# Reading side-chain swaps in a minibinder for a DUF1997 protein

The starting design is a 67-residue minibinder with two helices, both resting mainly on the loops of a bacterial DUF1997 domain-containing protein.

Target sequence: MFFNLSSFIRLKSLDGCRLTIGSFPPFLYDSRGGGGIARITFLGDKRLVSLKFDPYEFSIPSLNWRTSKFLGLPIPPGLEINMVLDKLEGTIDRDSGEVLLDFEARFILKIFNFWEFPKLIVSTSLSTGHVVSNLHDIKGQPLNNEEISRLVGVAVIPPTGNMFLDRFLGLPNEAMASLECEIKEGEVL

Starting binder: IISYILIINIIIKIILISQYRRVRRERREARRNKGSRERRKKIKRALRQLPALLRLQIFFTILISSL

Backbone model:
């Protein structure tokens, strides 16, 4: 029986993230403790790595008073945004350190653990490149010597059908994310 | 919790007043200089942010009223 070597990529989400919706001031978000492990496939001469995370095994810390600040203050206790990942997959260029991930998730606002609003549908590409949209002009950062990258993306959030939430957020509207991530290759023996 | 939300509303009000004064100043300067591309972008950004800040202030006021 031949011994198989397999490779994986681990993503750890870090502190220093920023999230915005429309023209609201940004939320500062500490995403430490989040992340997951991706299956990988090499493309061509092993320069490009294709990766796919399992949404059920990928952790995204909630936005709450412990993880998030708004206008220099923790967000009020009782306000919480939960994120349910649906898709996270894409490529890494091992030579340049460029990362491109397709991201799909549902964001769910809860107030006092009993007022739950309809989900916000978020679908975007997260990249280390330069993203320009109607409201944003933002730049990511490729993987550096410490295997840390900044992934940026803009999504247009569709209306939810809830008149209050749609009008409050100005939906459809742009949402922007700037995420700090450690991405390391490993081997499973 | 109500005191905390009131503090947030005060901060939003301070930012609102500051942004309103900035928009008026930038518009005055744009008329004198015929407004560069960068100045027009700055004015557009500020004009979008003012209504958003008002919606946030209303939201937190309603949140207080619900307690």

All structures and binding effects here come from computation, not measurement.

On the binder's first helix, Y4, I5, I8, I11 and I12 lie along a hydrophobic target loop containing L71, L73, P74 and P76, and Y4 hydrogen-bonds to the backbone of target P74. On the second helix, A52, L53 and L56 cover target S23, F24 and P25, while R48 meets target L135. Binder R55, L56 and F59 gather around target F168, whose backbone accepts a hydrogen bond from R55. Both ends of the binder reach target F112.

Each variant is built on the incumbent, the best design so far, and compared with it. Swaps always refer to the binder.

## 1. Positions 7 and 48

True or false: I7R+R48L strengthens predicted binding to the target.

False; predicted binding gets weaker. On the first helix, R7 only grazes target L73, as isoleucine did. On the second, the shorter L48 merely brushes target S23 and L135, where arginine lay against L135. Binder I8 gains target L73, but I5 and I8 both leave target P76, and binder F59 leaves target I111. This looser packing may explain the decline, though neither swap can be singled out. The starting design stays the incumbent.

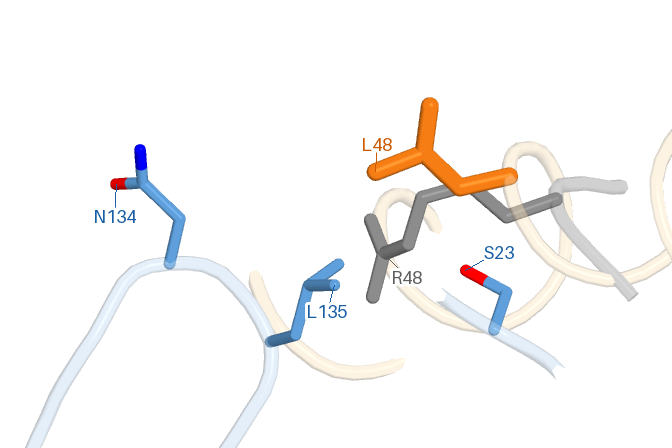
R48L beside target S23, N134 and L135, with the old side chain gray, the new one orange and the target's residues blue. In every panel, a dashed line is a polar contact in that particular model; only those that persist from model to model count as bonds in the text.

## 2. Positions 4 and 52

Does Y4F+A52W favour binding or disfavour it?

It strongly disfavours it in the prediction. The variant has no reliable placement on the target, so only the old contacts can guide us. Phenylalanine lacks the hydroxyl that lets binder Y4 hydrogen-bond to target P74. Tryptophan puts a large double ring where binder A52 fits against target S23 and F24. Crowding is plausible, but the two effects cannot be separated. Both swaps are dropped.

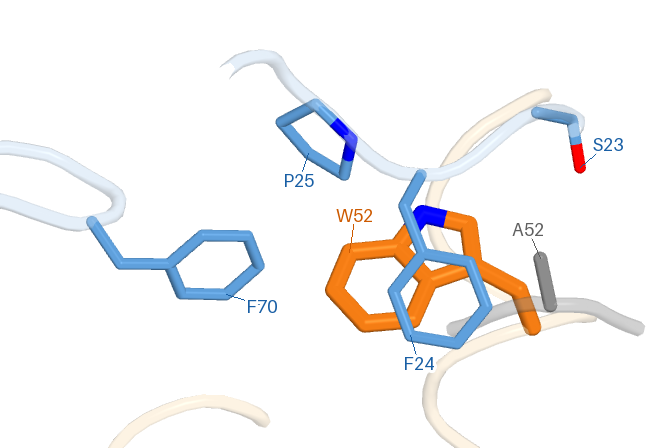
A52W beside target S23, F24, P25 and F70.

## 3. Positions 4 and 5

True or false: Y4H+I5K weakens the design's predicted hold on the target.

True, it is predicted to become much weaker, and no dependable bound arrangement emerges. In the incumbent, binder Y4 rests on target P74 and P76, and binder I5 on P76. Proline rings offer a nonpolar surface, which probably suits a polar histidine and a charged lysine poorly. The incumbent stands.

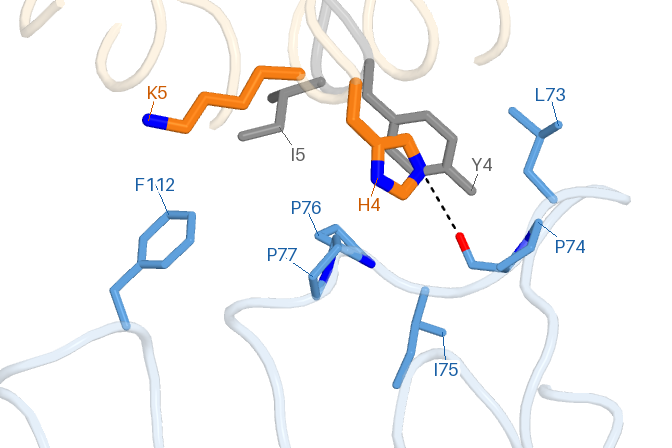
Y4H+I5K along the target loop from L73 to P77, with target F112.

## 4. Positions 15, 49, 53 and 67

Does the I15A+Q49L+L53I+L67I variant represent an improvement in binding?

No, it is a large predicted regression, with its position on the target left uncertain. Binder I15 and Q49 had only glancing contact with target L71 and S23, respectively, while binder L53 sat against target P25 and the terminal L67 against target F112. Isoleucine branches closer to the backbone than leucine and may fit those spots less well, but four simultaneous swaps leave the cause open. None is kept.

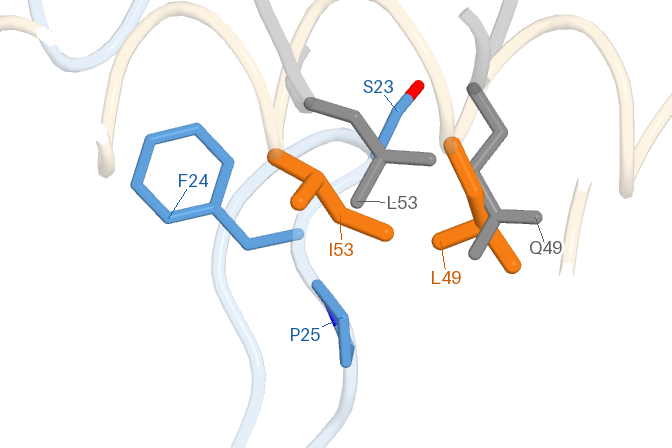
Q49L+L53I beside target S23, F24 and P25.

## 5. Positions 8 and 53

Within this panel of designs, does I8Y+L53V make the binder stick better?

No, it makes predicted binding far worse, and there is no trustworthy complex to inspect. Binder I8, which lay against target P76, becomes a larger aromatic residue. Binder L53 becomes a shorter valine that may not reach target P25. Position 53 has now received a residue branched near the backbone in two unsuccessful variants, which is suggestive but does not isolate it. The starting design remains the incumbent.

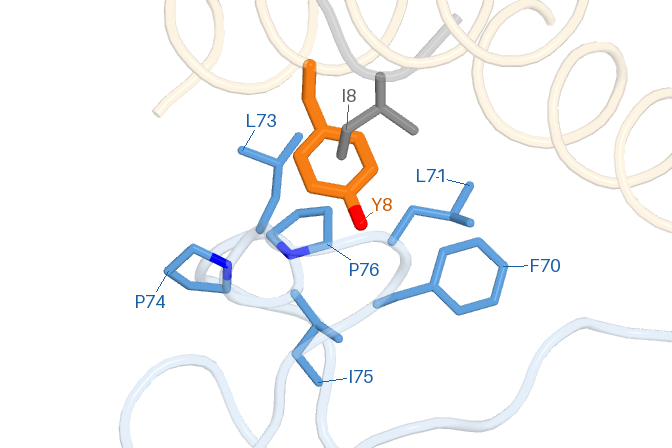
I8Y beside target F70, L71 and L73 through P76.

## 6. Positions 12, 49 and 55

Could you say whether I12F+Q49N+R55H is likely to hurt the interaction?

Yes, it is predicted to hurt badly, and the binder finds no convincing seat. Binder I12 had rested on target L71, and Q49 had skimmed target S23. Binder R55 had both lain against target F168 and hydrogen-bonded to its backbone. Histidine may be too short for that double job, or the ring at position 12 may be too bulky. All three swaps are discarded.

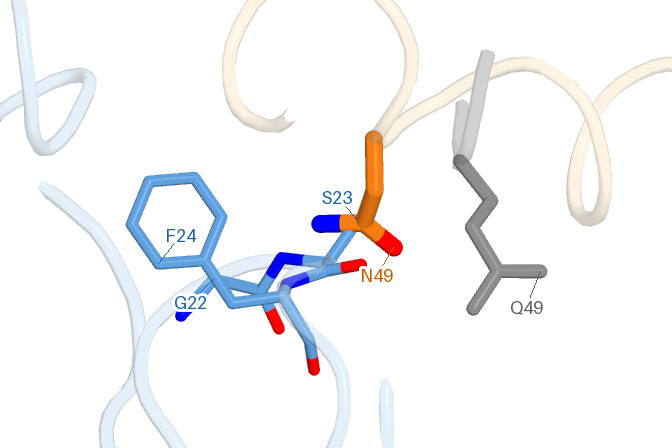
Q49N near target G22, S23 and F24, with the variant laid onto the earlier design's pose.

## 7. Positions 4, 48 and 49

True or false: Y4L+R48L+Q49K strengthens predicted binding.

True, predicted binding improves. Binder L4 gives up tyrosine's hydrogen bond but keeps target P74 and P76 and adds L73. Binder L48 only brushes target S23 and L135, and K49 skims S23 as glutamine did. Elsewhere, binder I7 settles against target L73, F60 against target F70, and L63 against target L79.

Broader hydrophobic packing seems to outweigh the lost bond. Since R48L also appeared in variant 1, it does not guarantee a gain. This variant becomes the incumbent, carrying all three swaps forward.

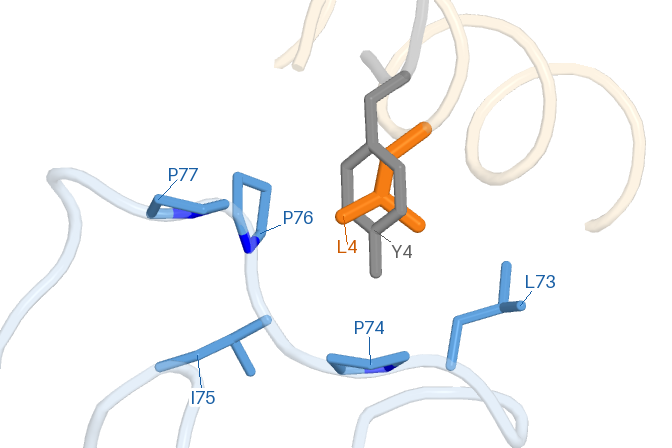
Y4L against the target loop from L73 to P77.

## 8. Positions 7, 8 and 55

Does I7R+I8Y+R55K favour binding or disfavour it?

It heavily disfavours predicted binding. Binder R7 keeps isoleucine's contact with target L73. Binder Y8 trades target P76 for L73 and hydrogen-bonds to the backbones of L73 and P74. Binder K55, like the incumbent's arginine, lies against target F168 and bonds to the R167 and F168 backbones.

However, binder I1 leaves target P77, and L4 leaves target P74 and P76. Binder L63 and I64 move onto P76, and F60 onto target L79. The start of the first helix may have been displaced, though the contacts hardly explain so large a drop. Variant 7 remains the incumbent.

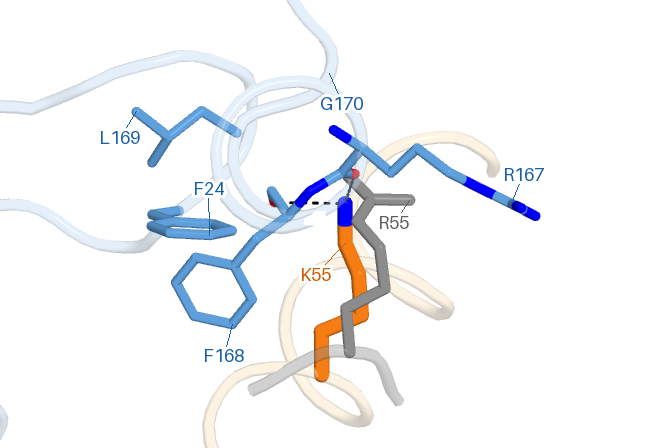
R55K beside target F24 and R167 through G170.

## 9. Positions 1, 7, 8 and 44

True or false: I1L+I7R+I8Y+K44R weakens predicted binding.

False, the design is predicted to bind more strongly. Binder L1 keeps target P77 and adds P76 and F112. Binder Y8 keeps target P76, adds F70, L71 and L73, and hydrogen-bonds to the backbones of F70, L73 and P74. Binder R7 now only grazes target L73, and position 44 has no lasting contact before or after. Binder R45 gains a bond to the backbone of target S133, while binder F60 loses target F70.

Tyrosine seems well suited here, with a ring for the loop's nonpolar side chains and a hydroxyl for its backbone. Yet it also featured in variants 5 and 8, so any benefit appears to depend on the accompanying residues. All four swaps enter the new incumbent.

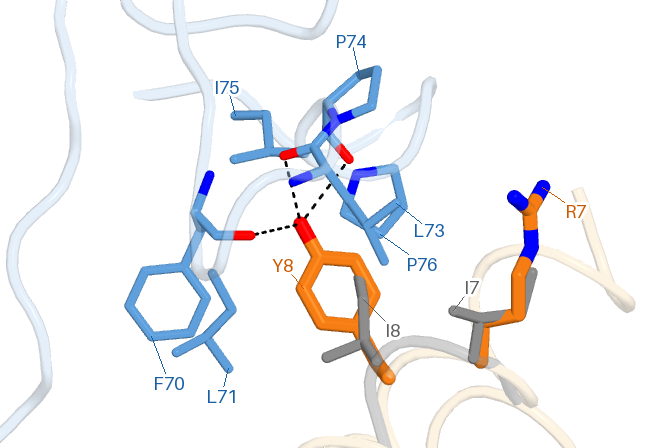
I8Y+I7R beside target F70, L71 and L73 through P76.

## 10. Positions 8 and 52

Does the Y8N+A52H variant represent an improvement in binding?

No, the prediction is a severe regression, with no credible docked position. Asparagine can form hydrogen bonds but lacks the reach and ring with which binder Y8 engages the target loop from F70 to P76. Histidine adds bulk where binder A52 meets target S23 and F24. Either swap could be responsible, and variant 9 stays the incumbent.

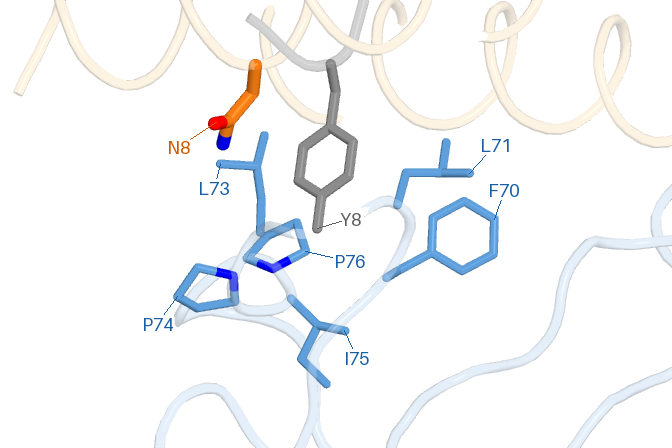
Y8N beside target F70, L71 and L73 through P76.

## 11. Positions 1, 52 and 56

Would you expect L1F+A52V+L56I to make the binder stick better?

No, predicted binding becomes much worse. Binder F1 retains target P76, P77 and F112, and V52 retains target S23 and F24. Binder I56 keeps target F24 and F70 but loses F168. Farther along the interface, binder R45 loses its bonds to the backbones of target S133 and N134, along with its contact with L135. The branched residues at 52 and 56 may nudge the second helix out of place, though neither is tested alone. The incumbent is unchanged.

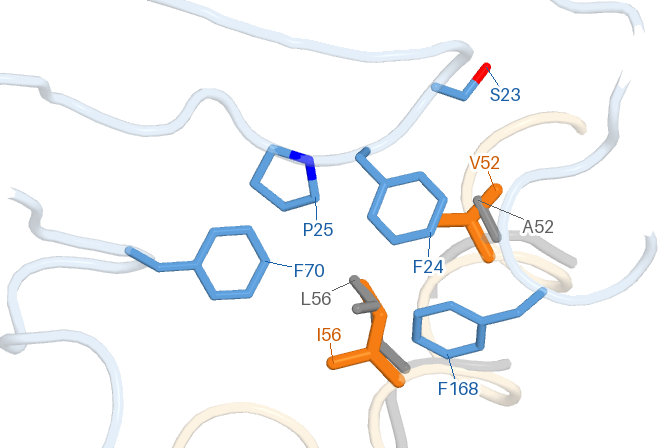
L56I+A52V among target S23, F24, P25, F70 and F168.

## 12. Positions 55 and 59

Is R55K+F59L likely to hurt the interaction with the target?

No, it is predicted to help. Binder K55 preserves arginine's contact with target F168 and its bonds to the R167 and F168 backbones, and it adds target F24. Lysine's flexible carbon chain can lie against aromatic rings while its charged tip reaches backbone carbonyls.

The smaller L59 keeps target F168 but gives up L79 and I111. Binder L56 also loses target F168, and binder L1 and F60 lose target P76. These losses leave the gain only partly explained, and R55K was also in variant 8, so credit belongs to the pair. Both swaps pass into the new incumbent.

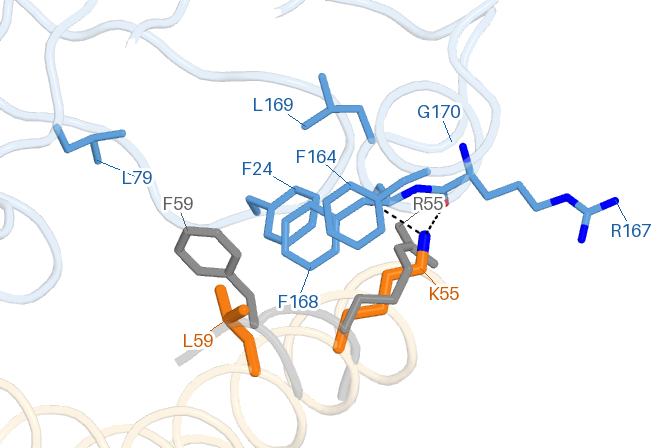
R55K+F59L among target F24, L79, F164, R167 and F168.

## 13. Positions 7, 8, 11 and 52

True or false: R7V+Y8M+I11L+A52V strengthens predicted binding.

False; predicted binding falls sharply, and the binder's placement becomes unreliable. In the incumbent, binder R7 lies against target L73, and I11 against target L71 and L73. Between them, Y8 bonds to the target loop's backbone, which methionine cannot do in the same way. Valine again enlarges binder position 52 beside target S23 and F24. The cause could lie on either helix, and variant 12 remains the incumbent.

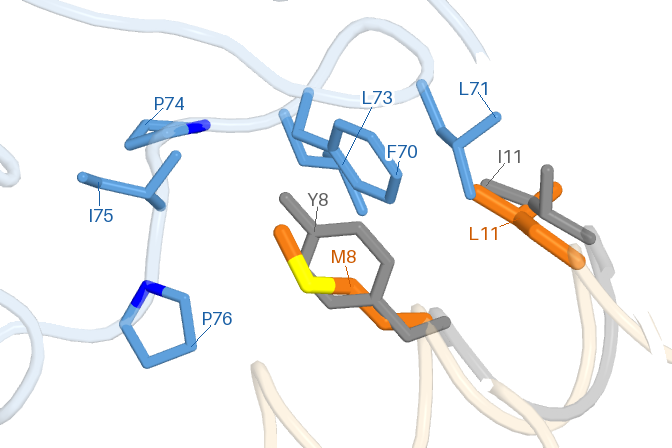
Y8M+I11L beside target F70, L71 and L73 through P76.

## 14. Positions 8 and 34

Does Y8L+K34P favour binding or disfavour it?

It disfavours predicted binding. Binder L8 keeps tyrosine's contacts with target F70, L71, L73 and P76 but loses the backbone hydrogen bonds, while binder L4 picks up target P76. Position 34, in the binder's connecting loop, has no lasting target contact as lysine or proline. The missing hydroxyl is therefore the likelier cause, although proline could alter how the helices sit. Neither swap is kept.

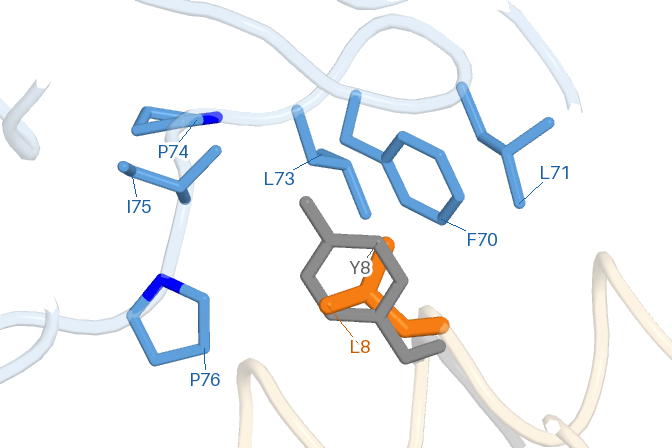
Y8L beside target F70, L71 and L73 through P76.

## 15. Positions 11, 48 and 55

True or false: I11V+L48Q+K55R makes this a weaker binder in the prediction.

True, its predicted binding is weaker. The shorter binder V11 keeps target L71 but loses L73. Binder Q48 brushes target S23 and L135, just as leucine did. Binder R55 keeps its contact and backbone bond with target F168 but loses target F24 and the bond to R167, and binder L56 leaves target P25. Thinner packing on both helices plausibly accounts for the result, and the incumbent holds.

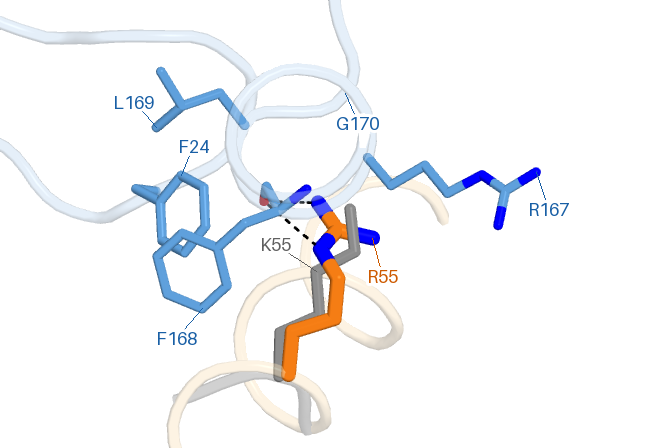
K55R beside target F24 and R167 through G170.

## The resulting design

Variant 12 is the best overall, with a confidently modelled interface and far better predicted binding than the start. It carries I1L+Y4L+I7R+I8Y+K44R+R48L+Q49K+R55K+F59L.

Final binder: LISLILRYNIIIKIILISQYRRVRRERREARRNKGSRERRKKIRRALLKLPALLKLQILFTILISSL

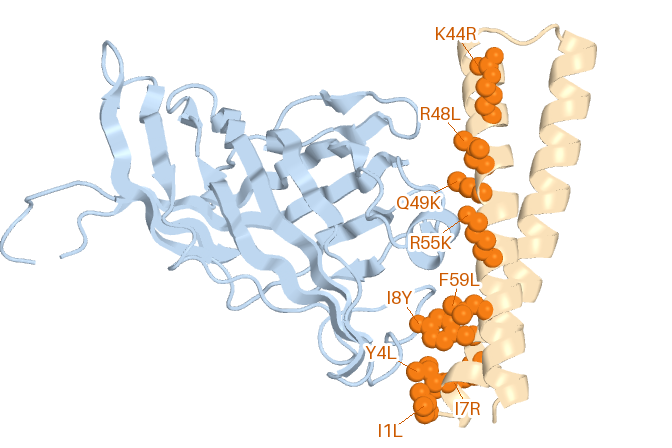
The whole final complex, with the target pale blue, the binder pale orange and the side chains that differ from the start as orange spheres.

## What this target wants

Every variant combined swaps, so these preferences are inferences. Along the target loop from F70 to P76, the predictions favour nonpolar packing from binder L4, I11 and I15, joined by R7 against target L73. At binder position 8, given suitable neighbours, they favour tyrosine, which both packs and hydrogen-bonds to the target backbone.

On the second helix, they favour a small alanine at 52 and leucines at 53 and 56 over the target's S23 to P25 patch. Around target F168, they favour binder K55 paired with L59. Binder R45 supplies a long hydrogen-bond donor for the backbones of target S133, N134 and H136.

The predictions argue against enlarging binder position 52, branching near the backbone at 53 or 56, placing polar residues at 4 and 5 together, shortening 11, or giving up the tyrosine at 8 once it is seated.